# Side-chain chemistry at a nanobody interface with Enterococcus PTS subunit IIA

This site on the Enterococcus PTS sugar transporter subunit IIA mixes glutamates and exposed backbone with a hydrophobic patch and a lysine-bearing helix. A binder has to cover the nonpolar surface while finding partners for the polar groups it takes out of water.

Target sequence: MIGIIIATHGRYGEEVINSAEFILGEIPWIEACSLNREQSTNQFMHLLDQKVETMKALDGIIIFSDLYGGTPSNLSMLKNKNCKVRTITGLNMSMLITSVMERQNMGIDELASFIIKEGKAGIKLTSELLKRE

Starting nanobody (VHH): QVQLQESGGGLVQAGGSLRLSCAASGSTSSIRMYGWYRQAPGKEREFVAAIWRGGTIYYADSVKGRFTISRDNAKNTVYLQMNSLKPEDTAVYYCAVNLRGPSGPVYWGQGTQVTVSS

Predicted starting complex, target first:
């Protein structure tokens, strides 16, 4: 089992989990870390550390972030020291659904690469799809 | 805020049974997951079992088939039935909860001692 943490500005991660559970049903081992306007960097890091600790027995942890270069992304990258942790930025729904559906089918490095591939593949200009016919 | 109180620990002979309880109070409507963790002297805290709001259950491999997690939603209480206890199960057992929403942090109980004698 690979755990999933979503680190975002505001409640974006909480709501994307709600949406994923609407599609897939209850998802175990998925948690949000929401950076609130009034939190210090240390408070957010402590929250992230707590979530990682609860998942320590798992085979690995994928940490998604909303925006490359933002505070959630930068602080999540500090967890890369842990050989069981991988961090991925620019979360979209295709990435999240892929991670949930495939996290028991492959190891964390293969999973991380596949999530990125599927996330990019899921972004389409739909008017261009009609032209290909 | 959520407060957690564990109970049901004690001394038991190997092969015996204990039932732990964890009563949650405060802002309990947002609890997404109840978990049991344990810490033996000189070791890091380790996962034991968890139950999610929708009834999904997960066990550590070391306790599968011996321990059973259950929940009484009306009482905001989670239970850990521990059967076929071994000396290596000796630890302080902690209840933990993860909340949904901006309340974010993991809440921990104070722990209850379980000692399994040979």
């Amino acid at each position: 089992m690979i755990g999933i943490i979503i680190a975002t500005h505001g409640r974006y991660g909480e709501e994307v989990i709600n949406s994923a559970e609407f599609i897939l049903g209850e998802i175990p081992w998925i948690e949000a870390c929401s950076l609130n306007r009034e939190q210090s960097t240390n408070q957010f890091m402590h929250l992230l550390d707590q979530k990682v600790e609860t998942m320590k027995a798992l085979d690995g942890i994928i940490i998604f972030s909303d925006l490359y270069g933002g505070t959630p992304s930068n602080l999540s990258m500090l967890k890369n020291k842990n050989c069981k942790v991988r961090t991925i930025t620019g979360l979209n729904m295709s990435m999240l659904i892929t991670s949930v559906m495939e996290r028991q089918n492959m190891g964390i490095d293969e999973l991380a690469s596949f999530i990125i591939k599927e996330g990019k593949a899921g972004i389409k200009l739909t008017s261009e799809l009609l032209k290909r016919e | 805020q959520v407060q957690l109180q564990e109970s049901g620990g004690g001394l038991v002979q190997a092969g015996g049974s204990l039932r732990l309880s964890c009563a949650a109070s405060g802002s309990t409507s947002s609890i997404r997951m109840y978990g049991w963790y344990r810490q033996a002297p000189g070791k890091e805290r380790e996962f034991v079992a968890a139950i999610w709001r929708g009834g999904t259950i997960y066990y550590a491999d070391s306790v599968k088939g011996r321990f059973t997690i259950s929940r009484d939603n009306a009482k905001n209480t989670v239970y850990l039935q521990m059967n076929s206890l071994k000396p290596e199960d000796t630890a302080v057992y902690y209840c933990a909860v993860n909340l949904r929403g901006p309340s974010g942090p993991v809440y921990w109980g104070q722990g209850t001692q379980v000692t399994v004698s040979s």

All structures and effects here are computed, not measured by experiment. Numbering is sequential along each chain rather than by an antibody scheme, and residues belong to the binder unless assigned to the target.

At the start, CDR1 faces target Glu21 and Glu31, CDR2 covers the target loop from Glu26 to Trp29, and CDR3 reaches toward target Arg11 and Gln50. The framework meets target Trp29, Thr54 and Lys56. Each design is built on and compared with the reference, the best design so far, initially the starting nanobody.

## p.Tyr58Met and p.Gly101Thr

Methionine replaces CDR2 Tyr58, which rests against target Met1, Trp29 and Leu58, and threonine replaces CDR3 Gly101, which only grazes target Glu14. The pair is predicted to be beneficial, and this design becomes the reference.

Met58 lies against target Met1 and Pro28, while Thr101 brushes target Arg11, Glu14 and Asn18. Nearby, Ser103 gains packing against target Glu14 and Ala32. Threonine may restrain a flexible loop, although this design alone cannot assign the credit.

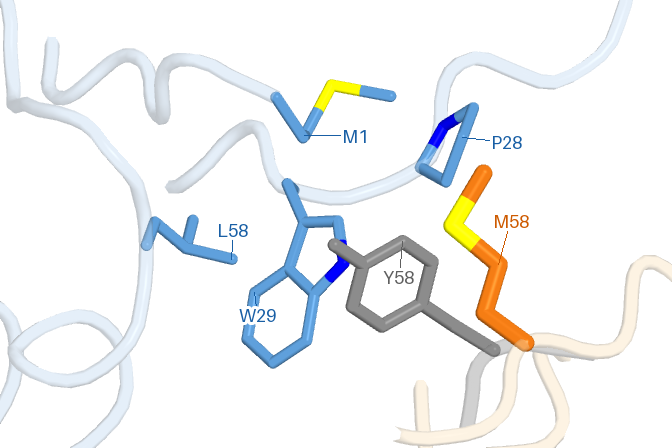
Change p.Tyr58Met beside target Met1, Pro28, Trp29 and Leu58, with the old side chain gray, the new one orange and target residues blue. These views use one predicted model apiece and draw its polar contacts as dashes; only those that persist from model to model count as bonds in the text.

## p.Arg100Ser and p.Pro105Val

Serine and valine replace CDR3 residues that make only glancing contact in the reference, Arg100 with target Glu14 and Asn18, and Pro105 with target Leu47 and Gln50. The design underperforms in silico and is dropped.

Both new residues remain marginal. Val106 loses its backbone hydrogen bond to target Gln50 but gains packing against target Lys51, and Trp108 now bonds to target Gln50. This suggests a less favorable seating of CDR3, which either change could cause.

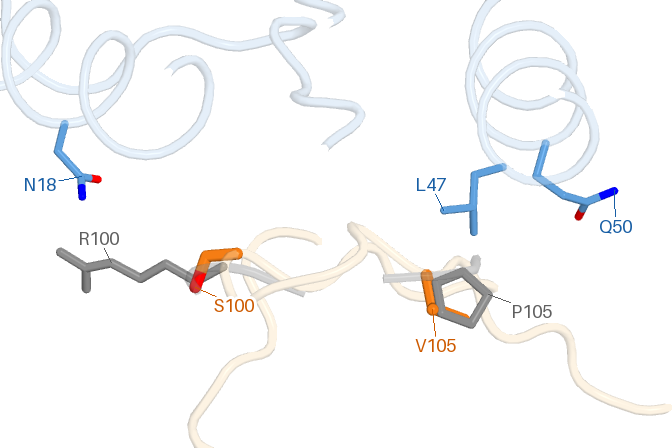
Changes p.Arg100Ser and p.Pro105Val with target Asn18, Leu47 and Gln50.

## p.Arg100Asn

Arg100, at the fringe of target Glu14 and Asn18, becomes asparagine. The calculation disfavors this, so arginine stays.

Asn100 finds no lasting partner, and Ser103 loses its backbone hydrogen bond to target Glu14 and its contacts with target Ala32 and Ser34. Arginine may support the loop's placement or complement the acidic surface from a distance.

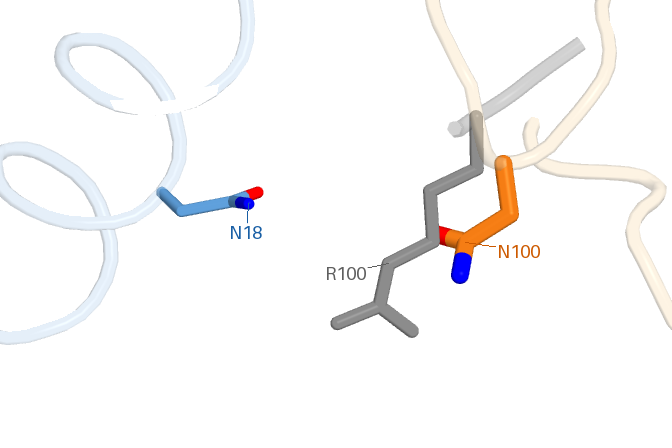
Change p.Arg100Asn near target Asn18.

## p.Trp52Asn

Asparagine takes the place of CDR2 Trp52, which lies across target Glu26, Pro28 and Trp29. The predicted effect is strongly deleterious, and the reference stands.

No reliable pose emerges, so new contacts cannot be described. A small polar amide probably cannot replace the broad packing surface of an indole.

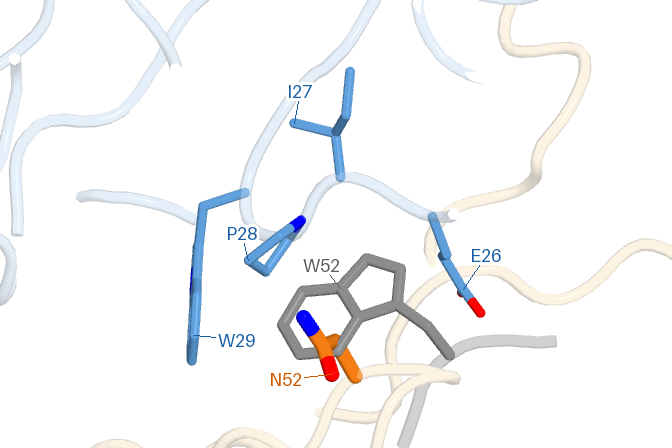
Change p.Trp52Asn with target Glu26, Ile27, Pro28 and Trp29.

## p.Asn98Val and p.Thr101Gly

CDR3 Asn98, hydrogen-bonded to target Glu31 and Lys51, becomes valine, while Thr101, skimming target Arg11, Glu14 and Asn18, reverts to glycine. This combination is disfavored by the calculation and set aside.

Val98 still touches target Glu31, but its side chain cannot hydrogen-bond. Gly101 merely grazes target Glu14, and Ser103 loses its hold on that residue. Unsatisfied charges and a looser loop are both plausible costs.

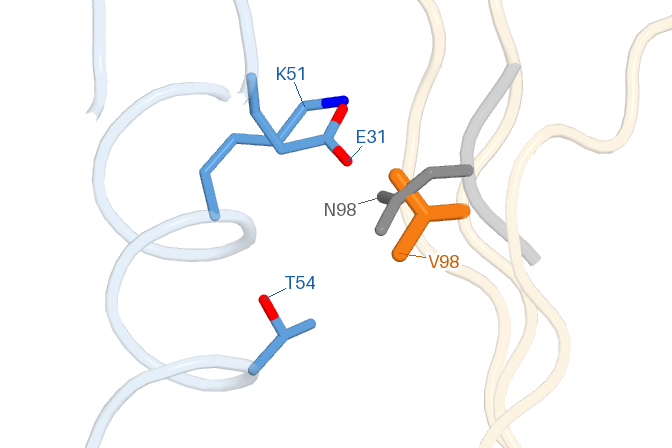
Change p.Asn98Val among target Glu31, Lys51 and Thr54.

## p.Met58Tyr and p.Ser103Asp

Met58, against target Met1 and Pro28, returns to tyrosine. Aspartate replaces CDR3 Ser103, which hydrogen-bonds to target Glu14 and Ser34 and rests on target Ala32. Together the changes are predicted to be neutral, and neither is kept.

Tyr58 meets target Met1 and Trp29. Asp103 bonds to target Asn36 instead, Pro102 takes over serine's former partners, and Gly104 loses its backbone bond to target Lys51. A tie like this may conceal opposing effects.

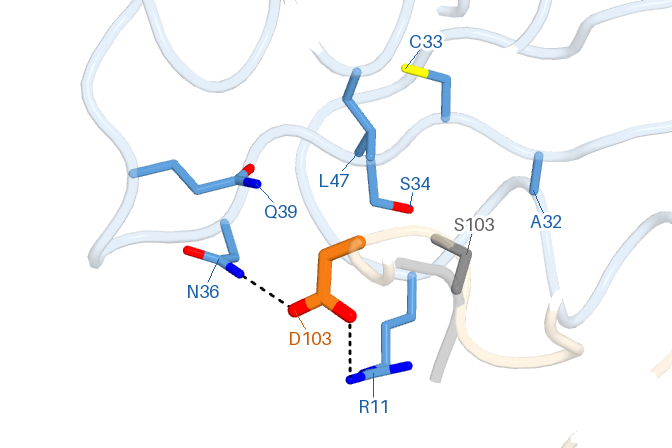
Change p.Ser103Asp near target Arg11, Ala32, Ser34 and Asn36.

## p.Ser103Glu

Glutamate now replaces Ser103 in its niche among target Glu14, Ala32 and Ser34. In silico, the design underperforms the reference, which keeps its serine.

Glu103 forms a salt bridge with target Arg11 and Pro102 meets target Ser34, but serine's contacts disappear, as does the bond from Gly104 to target Lys51. A larger, negative side chain probably fits poorly beside target Glu14, and the new ion pair does not appear to compensate.

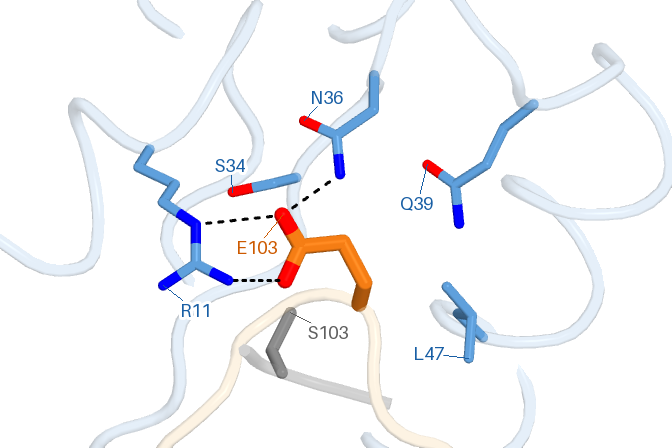
Change p.Ser103Glu with target Arg11, Ser34 and Asn36, the old binder overlaid on the new pose.

## p.Pro102Tyr

CDR3 Pro102, which leans on target Arg11, becomes tyrosine. The calculation finds essentially no difference, and proline is retained.

Tyr102 packs against target Ile17 and Ala32, hydrogen-bonds to target Glu21, and uses its backbone to bond with target Ala32 and Lys51. However, Arg32 loses its links to target Glu21 and Ile27, and Ser103 its backbone bond to target Glu14. The new interactions seem merely to pay for those they displace.

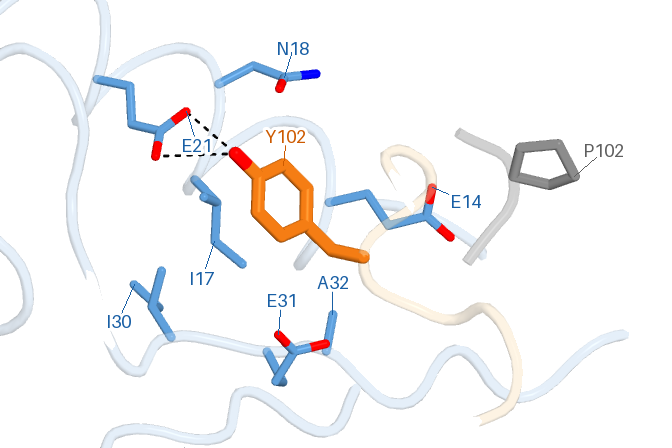
Change p.Pro102Tyr with target Ile17, Glu21 and Ala32, the old binder overlaid on the new pose.

## p.Gly104Val

Valine replaces CDR3 Gly104, whose backbone hydrogen-bonds to target Lys51. The change is predicted to be deleterious and is discarded.

Val104 only brushes target Leu47 and Lys51. Pro102 moves from target Arg11 to target Glu14, Ala32 and Ser34, while Ser103 loses its bonds to target Glu14. A branched residue likely resists the backbone shape that glycine permits.

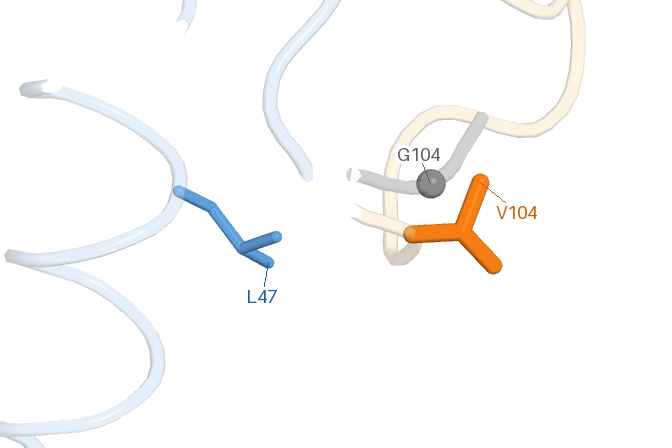
Change p.Gly104Val beside target Leu47.

## p.Gly54Lys and p.Pro105Leu

CDR2 Gly54, backbone-bonded to target Glu26, becomes lysine, and Pro105, lightly touching target Leu47 and Gln50, becomes leucine. The calculation strongly disfavors the pair, leaving the reference in place.

Lys54 keeps the backbone bond and adds packing against target Glu26, though no salt bridge. Leu105 skims target Leu47, and Val106 loses its backbone bond to target Gln50, as it does in the design containing p.Pro105Val. Proline may position that backbone, but the contacts do not explain so large a drop.

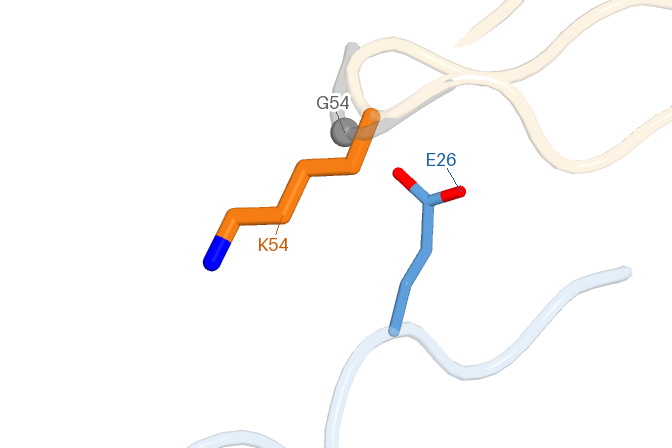
Change p.Gly54Lys beside target Glu26.

## p.Met58Tyr

Met58, resting on target Met1 and Pro28, reverts to tyrosine with no accompanying change. This design outperforms in silico and becomes the reference, with Thr101 carried forward.

Tyr58 again covers target Met1, Trp29 and Leu58, where a rigid ring probably fits better than a flexible chain. In hindsight, p.Gly101Thr appears to outweigh a cost from p.Tyr58Met in the first design, and p.Ser103Asp appears to cancel tyrosine's benefit when the two are paired.

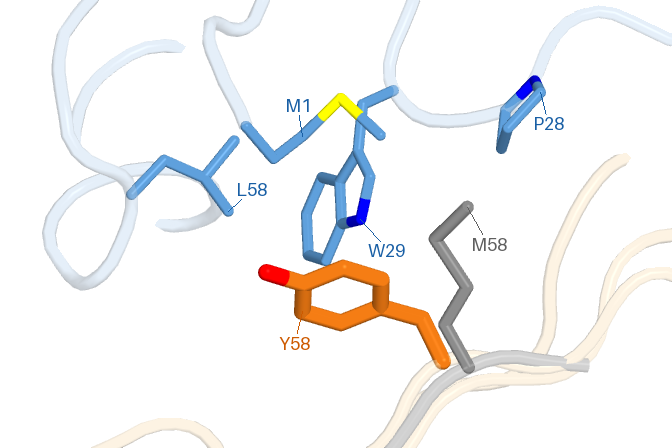
Change p.Met58Tyr among target Met1, Pro28, Trp29 and Leu58.

## p.Trp52Tyr and p.Thr101Val

Tyrosine replaces Trp52 over target Glu26, Pro28 and Trp29, and valine replaces Thr101 at the edge of target Arg11, Glu14 and Asn18. The design underperforms by a wide computed margin and is not adopted.

Tyr52 keeps contact with target Glu26 and Pro28 but trades packing against target Trp29 for a hydrogen bond to its backbone. Val101 just reaches target Glu14. Tyr58 loses target Leu58, and Ser103 its bond to target Ser34. The smaller ring, the missing threonine hydroxyl, or both may be responsible.

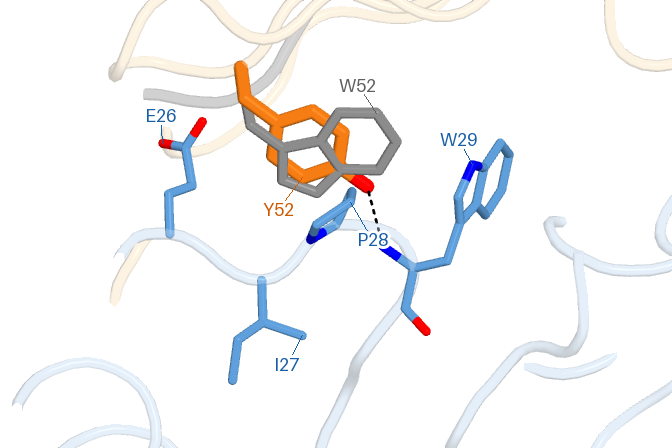
Change p.Trp52Tyr with target Glu26, Ile27, Pro28 and Trp29.

## p.Arg32Gly and p.Asn98Arg

CDR1 Arg32 forms salt bridges with target Glu21 and Glu31 and bonds to the backbone of target Ile27 and Ile30. It becomes glycine, while Asn98, bonded to target Glu31, becomes arginine. The pair is predicted to be severely deleterious and is rejected.

The model gives no dependable placement. Net charge is unchanged, which suggests that the position of the arginine matters, although crowding at position 98 could also contribute.

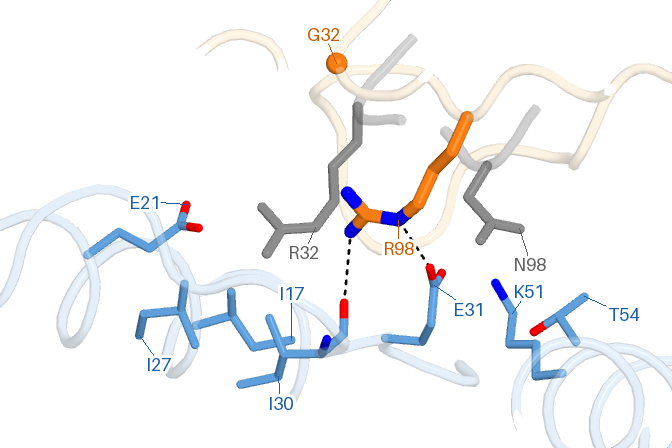
Changes p.Arg32Gly and p.Asn98Arg with target Glu21, Ile27, Ile30, Glu31 and Lys51.

## p.Arg32Trp and p.Gly54Arg

Tryptophan replaces Arg32 between target Glu21 and Glu31, and arginine replaces Gly54, the backbone partner of target Glu26. The result is heavily disfavored by the calculation, and the reference holds.

The pose is again uncertain. A neutral indole cannot reproduce arginine's salt bridges, a likely cost that cannot be separated from the loss of glycine at position 54.

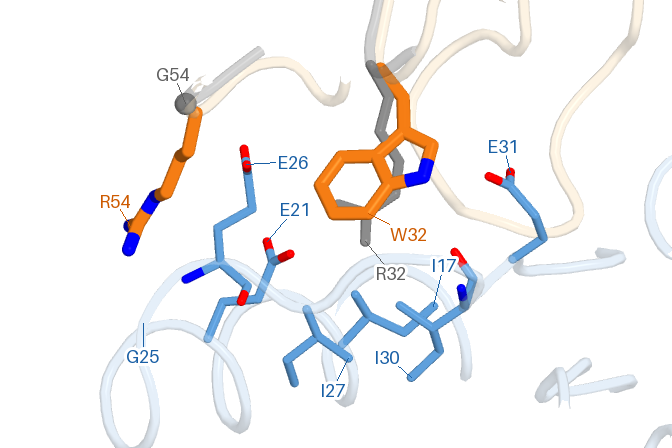
Changes p.Arg32Trp and p.Gly54Arg with target Glu21, Glu26 and Glu31, the variant overlaid on the earlier design's pose.

## p.Tyr58Ile and p.Pro102Asp

Tyr58, covering target Met1, Trp29 and Leu58, becomes isoleucine, and Pro102, against target Arg11, becomes aspartate. In silico this design falls far behind, and neither change is retained.

Ile58 packs only against target Pro28. Asp102 grazes target Glu14 and Lys51 without pairing with target Arg11, and Ser103 loses contacts with target Glu14 and Ser34. Poorer hydrophobic coverage and repulsion between carboxylates may both contribute.

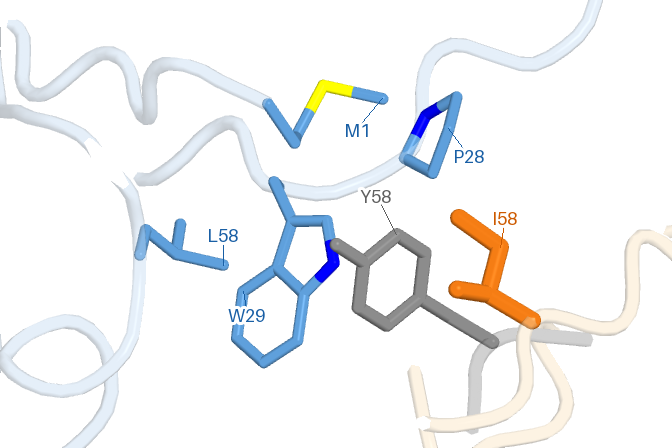
Change p.Tyr58Ile among target Met1, Pro28, Trp29 and Leu58.

## p.Gly54Pro and p.Arg100Ile

Proline replaces Gly54, backbone-bonded to target Glu26, and isoleucine replaces Arg100, which in this reference hydrogen-bonds to target Asn18. A large deleterious effect is predicted, so the reference is unchanged.

No trustworthy pose is available to explain it. Proline restricts the backbone and lacks an amide hydrogen, while isoleucine removes a charged hydrogen-bond donor, so either could be at fault.

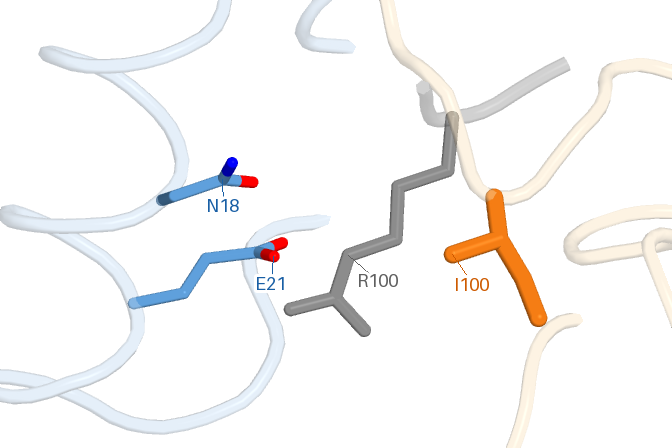
Change p.Arg100Ile near target Asn18 and Glu21.

## The resulting design: p.Gly101Thr

The best design overall is: QVQLQESGGGLVQAGGSLRLSCAASGSTSSIRMYGWYRQAPGKEREFVAAIWRGGTIYYADSVKGRFTISRDNAKNTVYLQMNSLKPEDTAVYYCAVNLRTPSGPVYWGQGTQVTVSS

It differs from the start only by p.Gly101Thr and greatly outperforms it in silico, which isolates that change as the source of the gain. Thr101 itself scarcely meets the target, so its effect is probably indirect, through the shape of CDR3. Ser103 now engages target Glu14, Ala32 and Ser34, and Gly104 bonds to target Lys51, although Arg100 no longer forms its starting salt bridge with target Glu21.

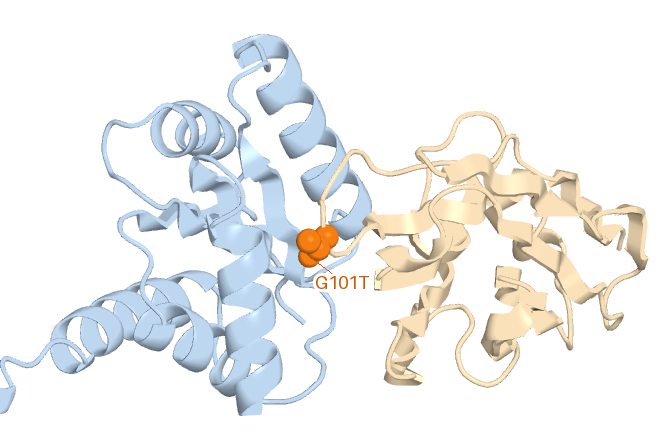
The whole final complex, with the target pale blue, the binder pale orange and the side chain introduced by p.Gly101Thr as orange spheres.

## What this target asks of a binder

The predictions favor aromatic coverage of the patch around target Pro28 and Trp29. Single changes support tryptophan over asparagine at position 52 and tyrosine over methionine at 58. At target Glu21 and Glu31, the favored designs keep the positive charge of Arg32 and the polar amide of Asn98. They also keep Gly54 and Pro105, although the evidence at these four positions comes only from paired changes.

In CDR3, the calculation favors residues that appear to hold the loop in place: arginine at 100, threonine at 101, a small hydroxyl side chain at 103 and glycine at 104. Position 102 tolerates tyrosine without gain. The predictions argue against acidic residues at 103, and less certainly at 102, against branching at 104, and against adding contacts at the expense of the loop's existing hydrogen bonds.